# Editing an antibody Fv against bacterial acylphosphatase

The binder covers a stretch of β-sheet on bacterial acylphosphatase, along with neighbouring loops, the edge of a helix and the C-terminal tail. This surface mixes arginines with aromatic and aliphatic side chains.

Target: MRIARRFLISGIVQGVGYRYFALRAAERHGIVGYVRNLPDGRVEVVAEGESEAMEAFKRELYRGPAAARVTRIVEEDLEPTGRYHHFGIAF

Starting Fv: VH: QVQLVQSGAEVKKPGASVKVSCKASGYTDPYETIHWVRQAPGQGLEWVGWIDLNWDTKFYAQKFRGRVTMTRDTSISTAYMELSRLRSDDTAVYYCARFGFGLVPDSRDYWGRGTLVTVSS VL: QAVLTQPPSVSGAPGQRVTISCTGSSSNIGGGGLVHWYQQLPGTAPKLLIYGNKYRPSGVPDRFSGSKSGTSASLAITGLQAEDEADYYCQSEDERGTAVVFGGGTQLTVL

A model of the two together, with the target as the first chain:
């Protein structure tokens, strides 16, 4: 079942390679969408994919790259758009 | 097809404000981010900021903080950029754009045609 | 306040190859920041030529190519044509990865 979610990731997550970690994790799990840094220091991920792949992807987001420290992730359910064909870095 | 339609040219005096609109038409993505980029006559491109049409999240370039306000009306898929306390060096074409950033296979950008704002006394 | 430095102008004859550089810093381009390239013909909005350092959007001829090494990126144009006479901008991110930054632009003249 295809689902969509928005993740807002807090912690030491900017300037530590988090966006590129998220991109590689999304590629491994077949997740499409985007990641960007927000002006308040959080990272935003918008993701679409199969529900089981989404749960695996979410576990990777909690882990992050070695230099990161994830302290909180806020999730929001979205309606899948079907418009993303891969996962990329956005602004 | 997606189009970004901007409001018409404006002539303003120093100290006034201007509000430029940018309507997205065609295939409207509910997760769209609209960027504003300006170009003074004979000069390069200068990023002003972005506004997200869904979550009303916005980011302004440092140079414009305190003078720019970006808003949106999601019911008509329209973004606005208002620049206050205008001075002559704010004379420029103001573009709105949706950058693709490689998110789709053909990675198309969509740019408005630009809105000329002229500030003169 | 990141700066992307481009030469102000370059020139070439029809059929030749030209390159346009875009130099940033270790914190933006050198830190993994992606570089995009835009062409702006006189009196028009910019048009995306290259995204993600090296990929061409649909409809962009393969004589346009991009690359990135260290703290710099390069746009190459081979088989130069008169219609390539335009301004070219690189675009990347600031050192925090939150703001969009354009290079100063390069005016290409076809002789």
């Amino acid at each position: 079942m295809r689902i969509a979610r928005r993740f807002l990731i807090s912690g030491i997550v900017q300037g530590v390679g988090y966006r590129y970690f998220a991109l590689r994790a999304a590629e491994r799990h077949g997740i499409v969408g985007y990641v960007r840094n927000l002006p308040d220091g959080r990272v935003e991920v918008v993701a679409e994919g199969e529900s089981e792949a989404m749960e695996a992807f979410k576990r990777e987001l909690y882990r992050g790259p070695a230099a990161a420290r994830v302290t909180r992730i806020v999730e929001e359910d979205l309606e899948p758009t079907g418009r993303y064909h891969h996962f990329g870095i956005a602004f | 097809q997606v189009q970004l339609v901007q409001s018409g040219a404006e002539v303003k005096k120093p100290g006034a404000s201007v509000k430029v609109s940018c309507k997205a038409s065609g295939y409207t993505d509910p997760y769209e981010t609209i960027h504003w980029v300006r170009q003074a006559p004979g000069q390069g491109l200068e990023w002003v900021g972005w506004i997200d049409l869904n979550w009303d999240t916005k980011f302004y370039a440092q140079k414009f903080r305190g003078r720019v306000t970006m808003t949106r009306d999601t019911s008509i898929s329209t973004a606005y950029m208002e620049l206050s306390r205008l001075r002559s060096d704010d004379t420029a074409v103001y573009y709105c754009a949706r950058f693709g950033f490689g998110l789709v296979p053909d990675s198309r950008d969509y740019w408005g045609r630009g809105t000329l704002v002229t500030v003169s006394s | 306040q990141a700066v992307l430095t481009q030469p102000p102008s370059v020139s070439g004859a029809p059929g030749q190859r030209v390159t346009i550089s875009c130099t940033g810093s270790s914190s933006n381009i050198g830190g993994g920041g992606l570089v995009h390239w835009y062409q702006q013909l006189p009196g028009t909005a910019p048009k995306l030529l290259i995204y993600g350092n090296k990929y061409r959007p649909s409809g962009v001829p393969d004589r346009f190519s991009g690359s990135k090494s260290g703290t710099s990126a390069s746009l190459a144009i081979t088989g130069l044509q008169a219609e390539d006479e335009a301004d070219y901008y690189c675009q990347s991110e600031d050192e925090r990865g939150t703001a969009v930054v354009f290079g100063g632009g390069t005016q290409l003249t076809v002789l």

Binder residues carry H: (heavy) or L: (light), and target residues have no prefix. Numbering is sequential along each chain and follows no antibody scheme. All structures and outcomes come from computing and comparing predicted complexes, and none is measured. Each variant builds on the incumbent, the best design so far.

## Variant 1: H:p.Thr33Ile and H:p.Trp50Val

H:Thr33 hydrogen-bonds to Arg36, while H:Trp50 lies against Arg36, Leu38, Pro39 and Phe91. Predicted binding is much weaker, and no reliable pose emerges. Removing both a hydroxyl and a broad ring probably leaves Arg36 poorly supported.

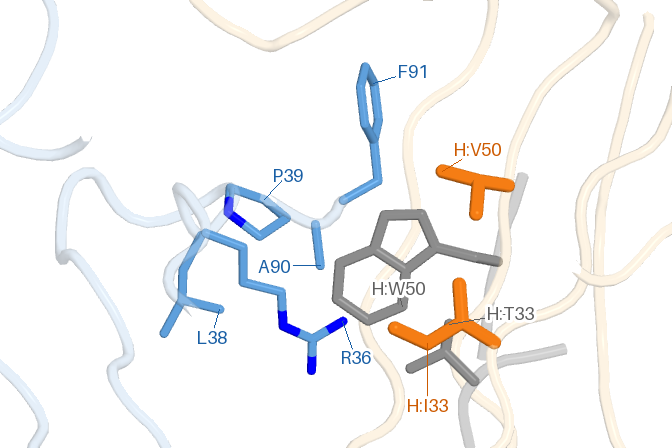
H:p.Thr33Ile and H:p.Trp50Val near Arg36 and Phe91, with old side chains gray, new ones orange and target residues blue. Here and below, any dashes link polar atoms that lie close in one sampled model; only those that persist from model to model count as bonds in the text.

## Variant 2: H:p.Trp55His and L:p.Leu34Ile

H:Trp55 covers Arg6, Val46 and Leu78, and L:Leu34 touches Ile89. The pair gives weaker predicted binding. L:Ile34 still meets Ile89, but H:His55 keeps only Arg6, suggesting that the smaller ring cannot span the hydrophobic patch.

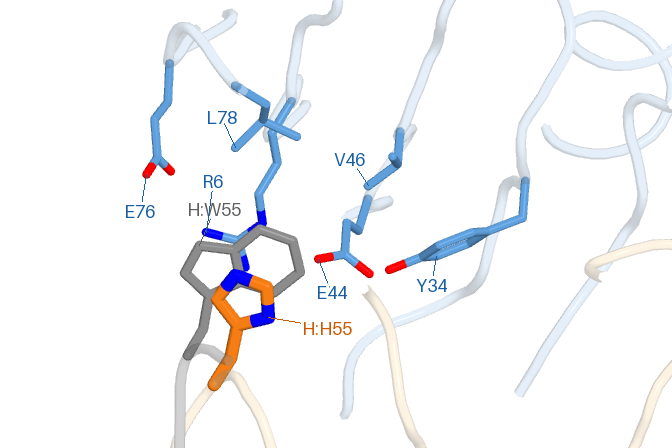
H:p.Trp55His beside Arg6, Val46 and Leu78.

## Variant 3: H:p.Tyr31Met and H:p.Phe101Ile

H:Tyr31 contacts Leu78 and Thr81 and hydrogen-bonds to the Glu79 backbone. H:Phe101 rests on Ala90 and Phe91. Binding is predicted to be weaker. H:Met31 finds no stable partner, and H:Ile101 meets Gly88 instead. Either lost ring could be responsible.

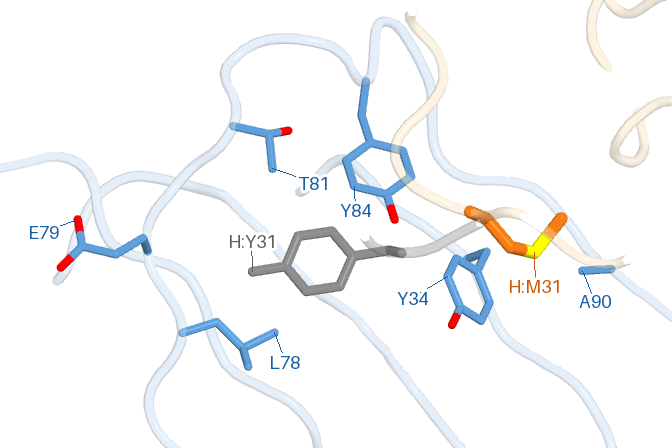
H:p.Tyr31Met near Leu78, Glu79 and Thr81.

## Variant 4: H:p.Tyr31Val and H:p.Thr33Gln

These CDR-H1 edits replace the tyrosine at Leu78, Glu79 and Thr81 and the threonine bonded to Arg36. Predicted binding weakens. H:Val31 touches Tyr34, and H:Gln33 contacts Phe91 and bonds to its backbone. These gains apparently do not repay the losses.

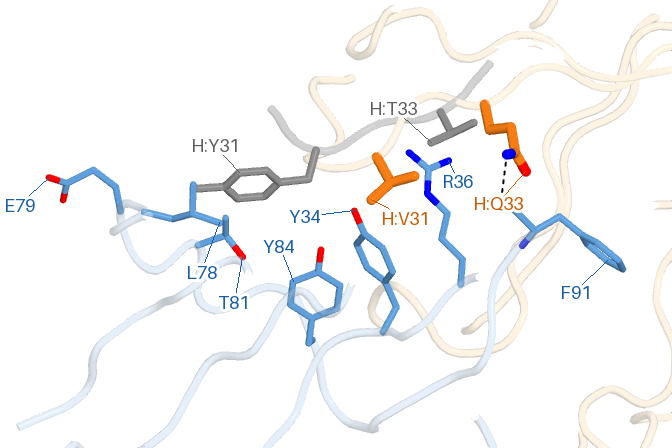
H:p.Tyr31Val and H:p.Thr33Gln among Tyr34, Arg36 and Phe91.

## Variant 5: H:p.Trp55Arg

The CDR-H2 tryptophan over Arg6, Val46 and Leu78 changes alone. The result is weaker predicted binding. H:Arg55 keeps only Arg6 and brings positive charge close to Arg6 and Arg36. Repulsion probably compounds the loss of hydrophobic cover.

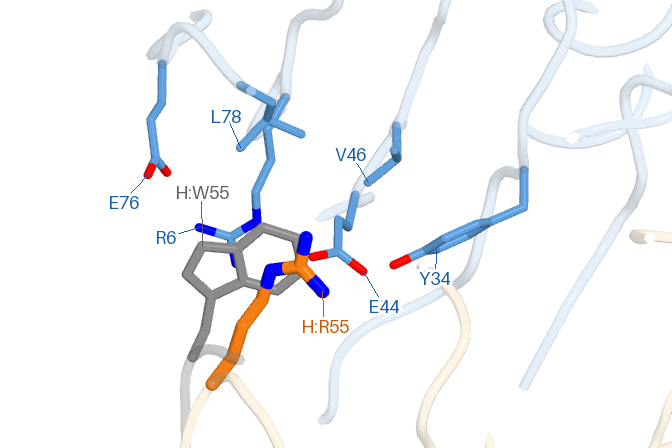
H:p.Trp55Arg with Arg6, Val46 and Leu78.

## Variant 6: H:p.Leu103Phe and L:p.Arg96Ser

H:Leu103 in CDR-H3 sits against Tyr34, Tyr84 and Gly88, and the L:Arg96 backbone bonds to Asn37. Predicted binding is stronger, and both edits enter the incumbent.

H:Phe103 keeps the leucine's partners, adds Ala90 and forms backbone-to-backbone hydrogen bonds with His85 and His86. L:Ser96 only grazes Asn37. H:Tyr31 moves to Tyr34, Ala90 and the Phe91 backbone. Fuller aromatic packing is a plausible cause, though shedding a positive charge near this arginine-rich surface may also help.

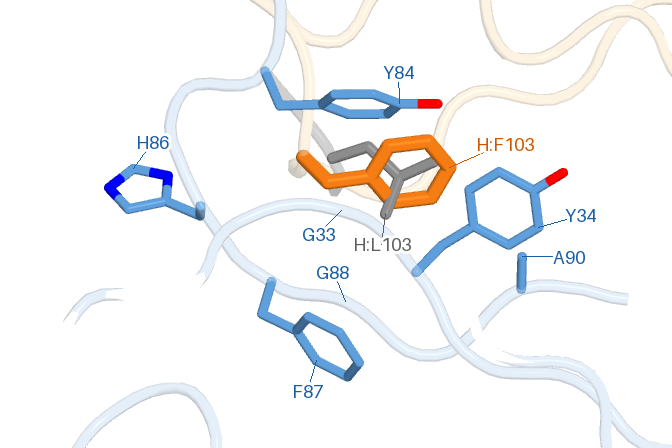
H:p.Leu103Phe among Tyr34, Tyr84, Gly88 and Ala90.

## Variant 7: H:p.Trp55Arg and H:p.Phe101Tyr

H:Trp55 still covers Arg6, Val46 and Leu78, and H:Phe101 meets Ala90 and Phe91. Against the new incumbent, predicted binding is weaker. H:Tyr101 preserves both contacts, whereas H:Arg55 retains only the like-charged Arg6, making it the likelier cause.

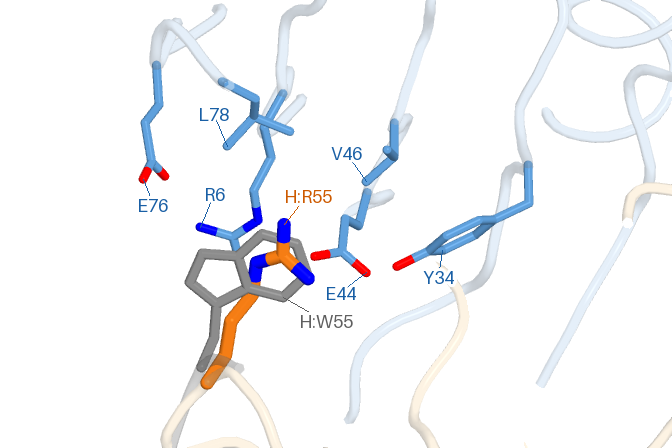
H:p.Trp55Arg near Arg6, Val46 and Leu78.

## Variant 8: H:p.Phe103Trp

H:Phe103 nestles among Tyr34, Tyr84, Gly88 and Ala90. Predicted binding becomes much weaker. H:Trp103 keeps these partners but loses the backbone bond to His86, and H:Phe101 leaves Ala90. The indole may be too bulky, although these modest contact changes hardly explain so large a drop.

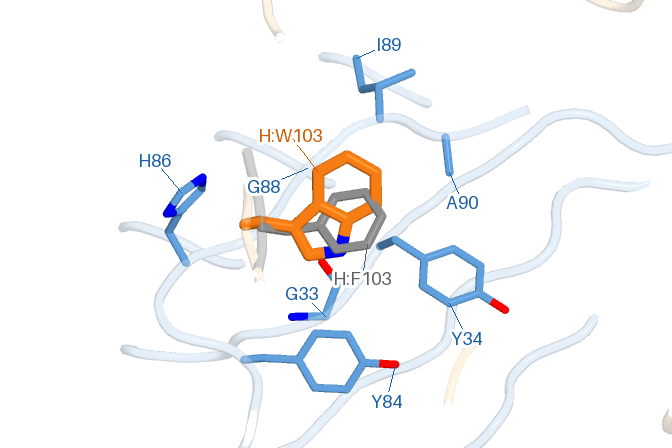
H:p.Phe103Trp beside Tyr34, Tyr84 and His86.

## Variant 9: L:p.Glu93Ala

L:Glu93 in CDR-L3 forms a salt bridge with Arg19 and touches Phe91. Binding is predicted to be far weaker, with no dependable pose. Alanine cannot pair with arginine, so the salt bridge probably anchors the light chain.

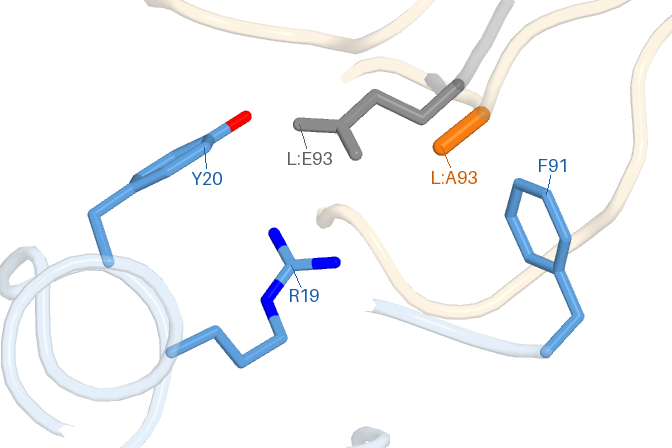
L:p.Glu93Ala near Arg19, Tyr20 and Phe91.

## Variant 10: H:p.Tyr31His and H:p.Phe103Leu

H:Tyr31 contacts Tyr34, Ala90 and the Phe91 backbone, while H:Phe103 occupies the site by Tyr34 and Tyr84. Much weaker predicted binding follows. H:His31 only brushes Leu78 and Thr81. H:Leu103 keeps the packing partners but lacks the backbone bonds to His85 and His86. Both edits may contribute.

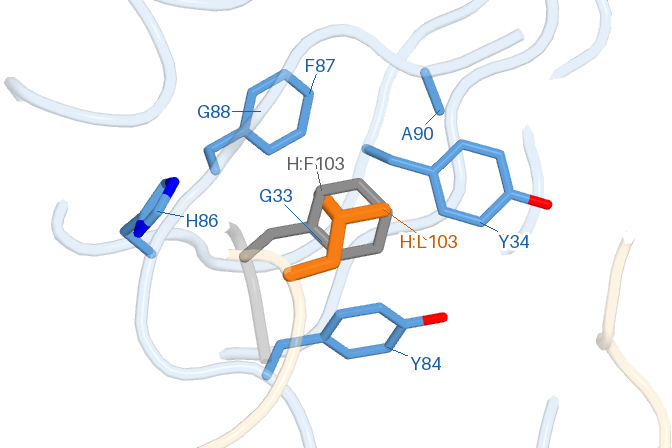
H:p.Phe103Leu with Tyr34, Tyr84 and His86.

## Variant 11: H:p.Tyr31Val and H:p.Trp55Leu

H:Tyr31 reaches Tyr34 and the target's tail, and H:Trp55 spans Arg6, Val46 and Leu78. Predicted binding is far weaker, and the Fv's placement is uncertain. Two smaller aliphatic side chains probably cannot cover what the rings do.

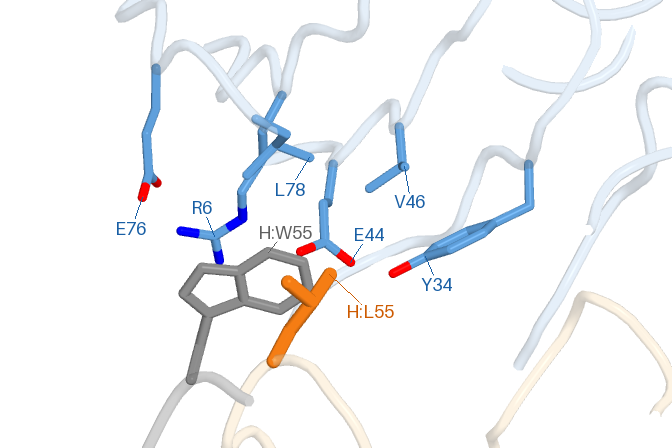
H:p.Trp55Leu beside Arg6, Val46 and Leu78.

## Variant 12: H:p.Asp52Asn and L:p.Gly33Pro

H:Asp52 forms a salt bridge with Arg36, and L:Gly33 skims Tyr20. Together the edits give much weaker predicted binding. The pose shifts: H:Asn52 meets Pro39, L:Pro33 rests on Tyr20, and H:Pro30 leaves Thr81, Arg83 and Tyr84. The lost charge or proline's backbone constraint could drive this rearrangement.

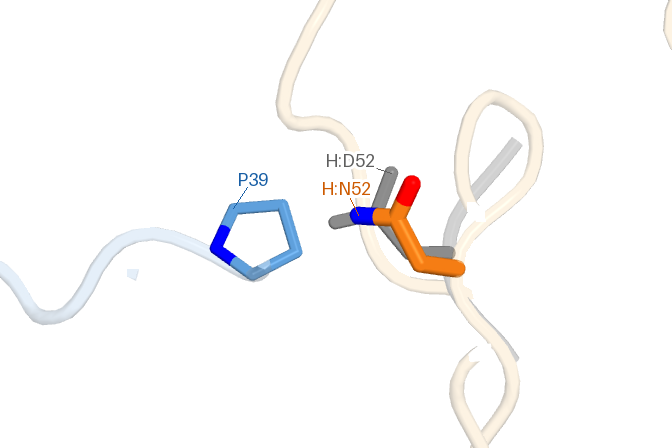
H:p.Asp52Asn near Pro39, with the old binder overlaid on the new pose.

## Variant 13: H:p.Trp55Leu and H:p.Lys58Thr

H:Trp55 lies across Arg6, Val46 and Leu78, while H:Lys58 scarcely reaches Pro39. Predicted binding comes out weaker. H:Thr58 remains peripheral, and H:Leu55 contacts Arg6 and Leu38. Losing Val46 and Leu78 again suggests that hydrophobicity without reach is insufficient here.

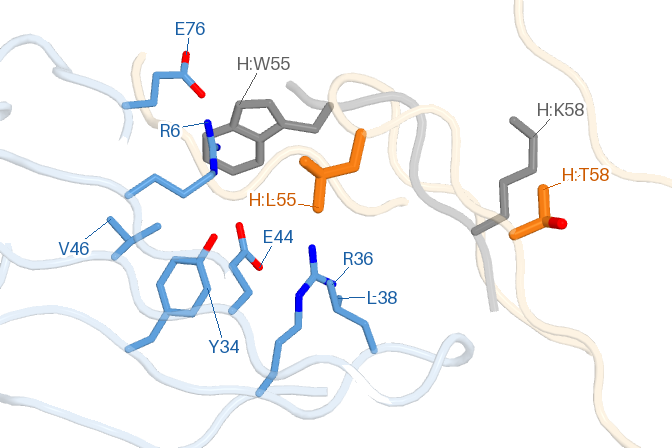
H:p.Trp55Leu and H:p.Lys58Thr with Arg6, Leu38 and Val46.

## Variant 14: H:p.Gly102Glu

H:Gly102 in CDR-H3 makes only glancing contact with His86. Binding is predicted to be stronger, and the edit joins the incumbent. H:Glu102 lies against His86 and Gly88, and L:His36 gains contact with Phe91. No new salt bridge appears, so the benefit may come from filling space that glycine leaves empty.

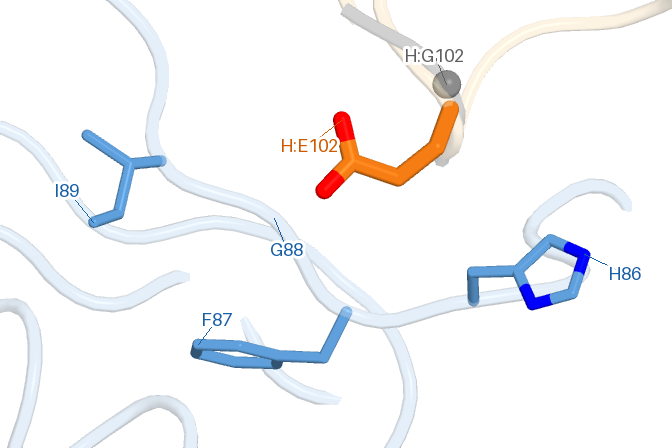
H:p.Gly102Glu beside His86 and Gly88.

## Variant 15: H:p.Trp50Glu and H:p.Phe103Leu

H:Trp50 contacts Arg36, Leu38 and Phe91, and H:Phe103 contacts Tyr34, Tyr84, Gly88 and Ala90. Predicted binding is much weaker, leaving no trustworthy pose. Glutamate could in principle pair with Arg36, but apparently cannot compensate for the missing rings.

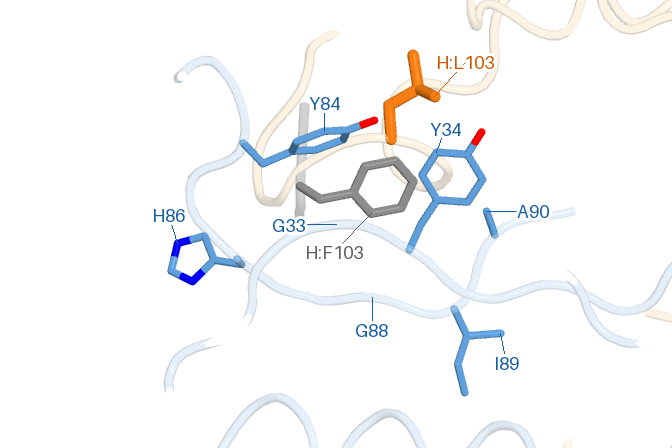
H:p.Phe103Leu near Tyr34 and Tyr84, with the variant overlaid on the earlier design's pose.

## Variant 16: H:p.Thr33Ile

H:Thr33, hydrogen-bonded to Arg36, now changes alone. Predicted binding is far weaker, and the complex has no reliable arrangement. Isoleucine keeps the β-branch but adds bulk and lacks the hydroxyl. With glutamine also missing Arg36 in variant 4, this site seems to need a short polar side chain.

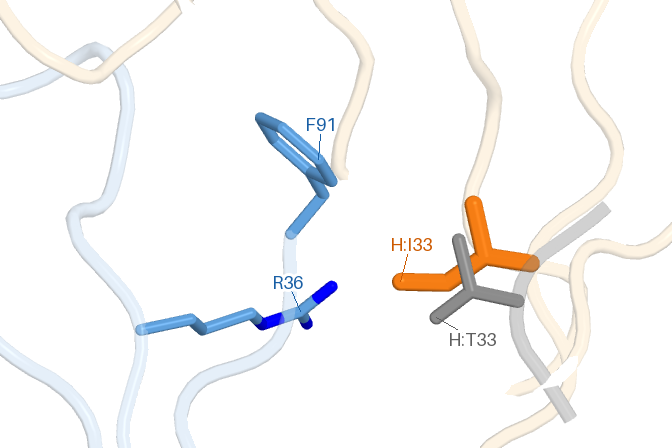
H:p.Thr33Ile with Arg36 and Phe91.

## Variant 17: H:p.Val104Phe

H:Val104 has no consistent target contact. The edit weakens predicted binding. H:Phe104 merely brushes Tyr84 and His85, H:Glu102 loses His86, and H:Asp52 nears the like-charged Glu44. The ring may disturb CDR-H3 while adding little packing.

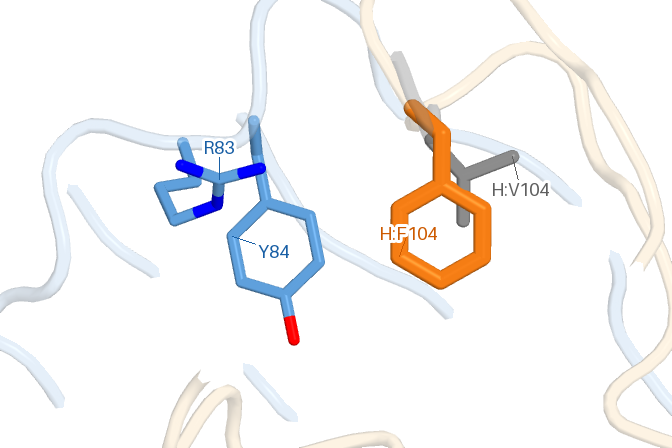
H:p.Val104Phe near Arg83 and Tyr84.

## Variant 18: L:p.Glu93Arg

L:Glu93 pairs with Arg19. Reversing its charge makes predicted binding much weaker, with no credible pose. Arginine would remove the salt bridge and probably repel Arg19. As with alanine, the result points to a need for negative charge.

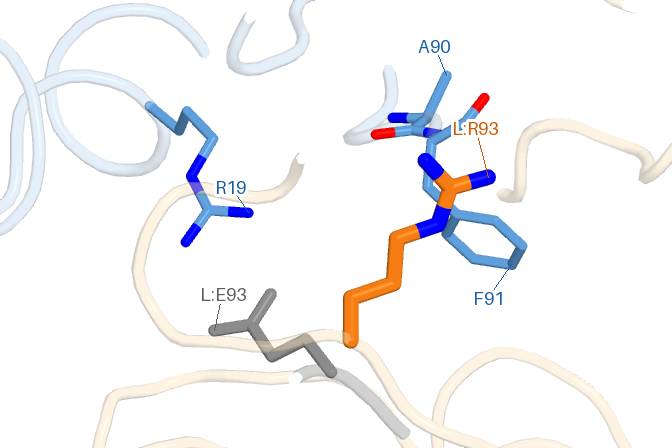
L:p.Glu93Arg near Arg19 and Phe91, with the variant overlaid on the earlier design's pose.

## The resulting design

Variant 14 is the best overall, carrying H:p.Gly102Glu, H:p.Leu103Phe and L:p.Arg96Ser. Its predicted binding is much stronger than the starting Fv's, and its interface is modelled with confidence.

Final Fv: VH: QVQLVQSGAEVKKPGASVKVSCKASGYTDPYETIHWVRQAPGQGLEWVGWIDLNWDTKFYAQKFRGRVTMTRDTSISTAYMELSRLRSDDTAVYYCARFGFEFVPDSRDYWGRGTLVTVSS VL: QAVLTQPPSVSGAPGQRVTISCTGSSSNIGGGGLVHWYQQLPGTAPKLLIYGNKYRPSGVPDRFSGSKSGTSASLAITGLQAEDEADYYCQSEDESGTAVVFGGGTQLTVL

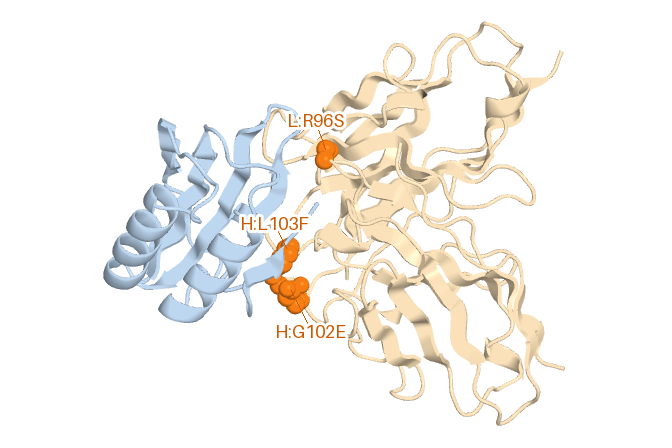
The final complex, with the target pale blue, the binder pale orange and side chains changed from the start as orange spheres.

## What this target wants from a binder

The predictions favor polar partners for two target arginines: an acid at L:93 for Arg19, and threonine at H:33 for Arg36. H:Asp52 also appears to serve Arg36, though that evidence comes from a paired edit.

They also favor aromatic cover of a particular size. Tryptophan at H:55 spans Arg6, Val46 and Leu78, while phenylalanine at H:103 suits the site by Tyr34 and Tyr84. Next to it, glutamate at H:102 reaches His86 and Gly88. Paired edits give less direct support for keeping H:Tyr31, H:Trp50 and H:Phe101 around the target's terminal Phe91.

The predictions disfavor arginine at H:55 or L:93, smaller side chains at H:55, isoleucine at H:33, and loss of either salt bridge. Extra bulk is no general remedy, since tryptophan at H:103 and phenylalanine at H:104 each weaken predicted binding.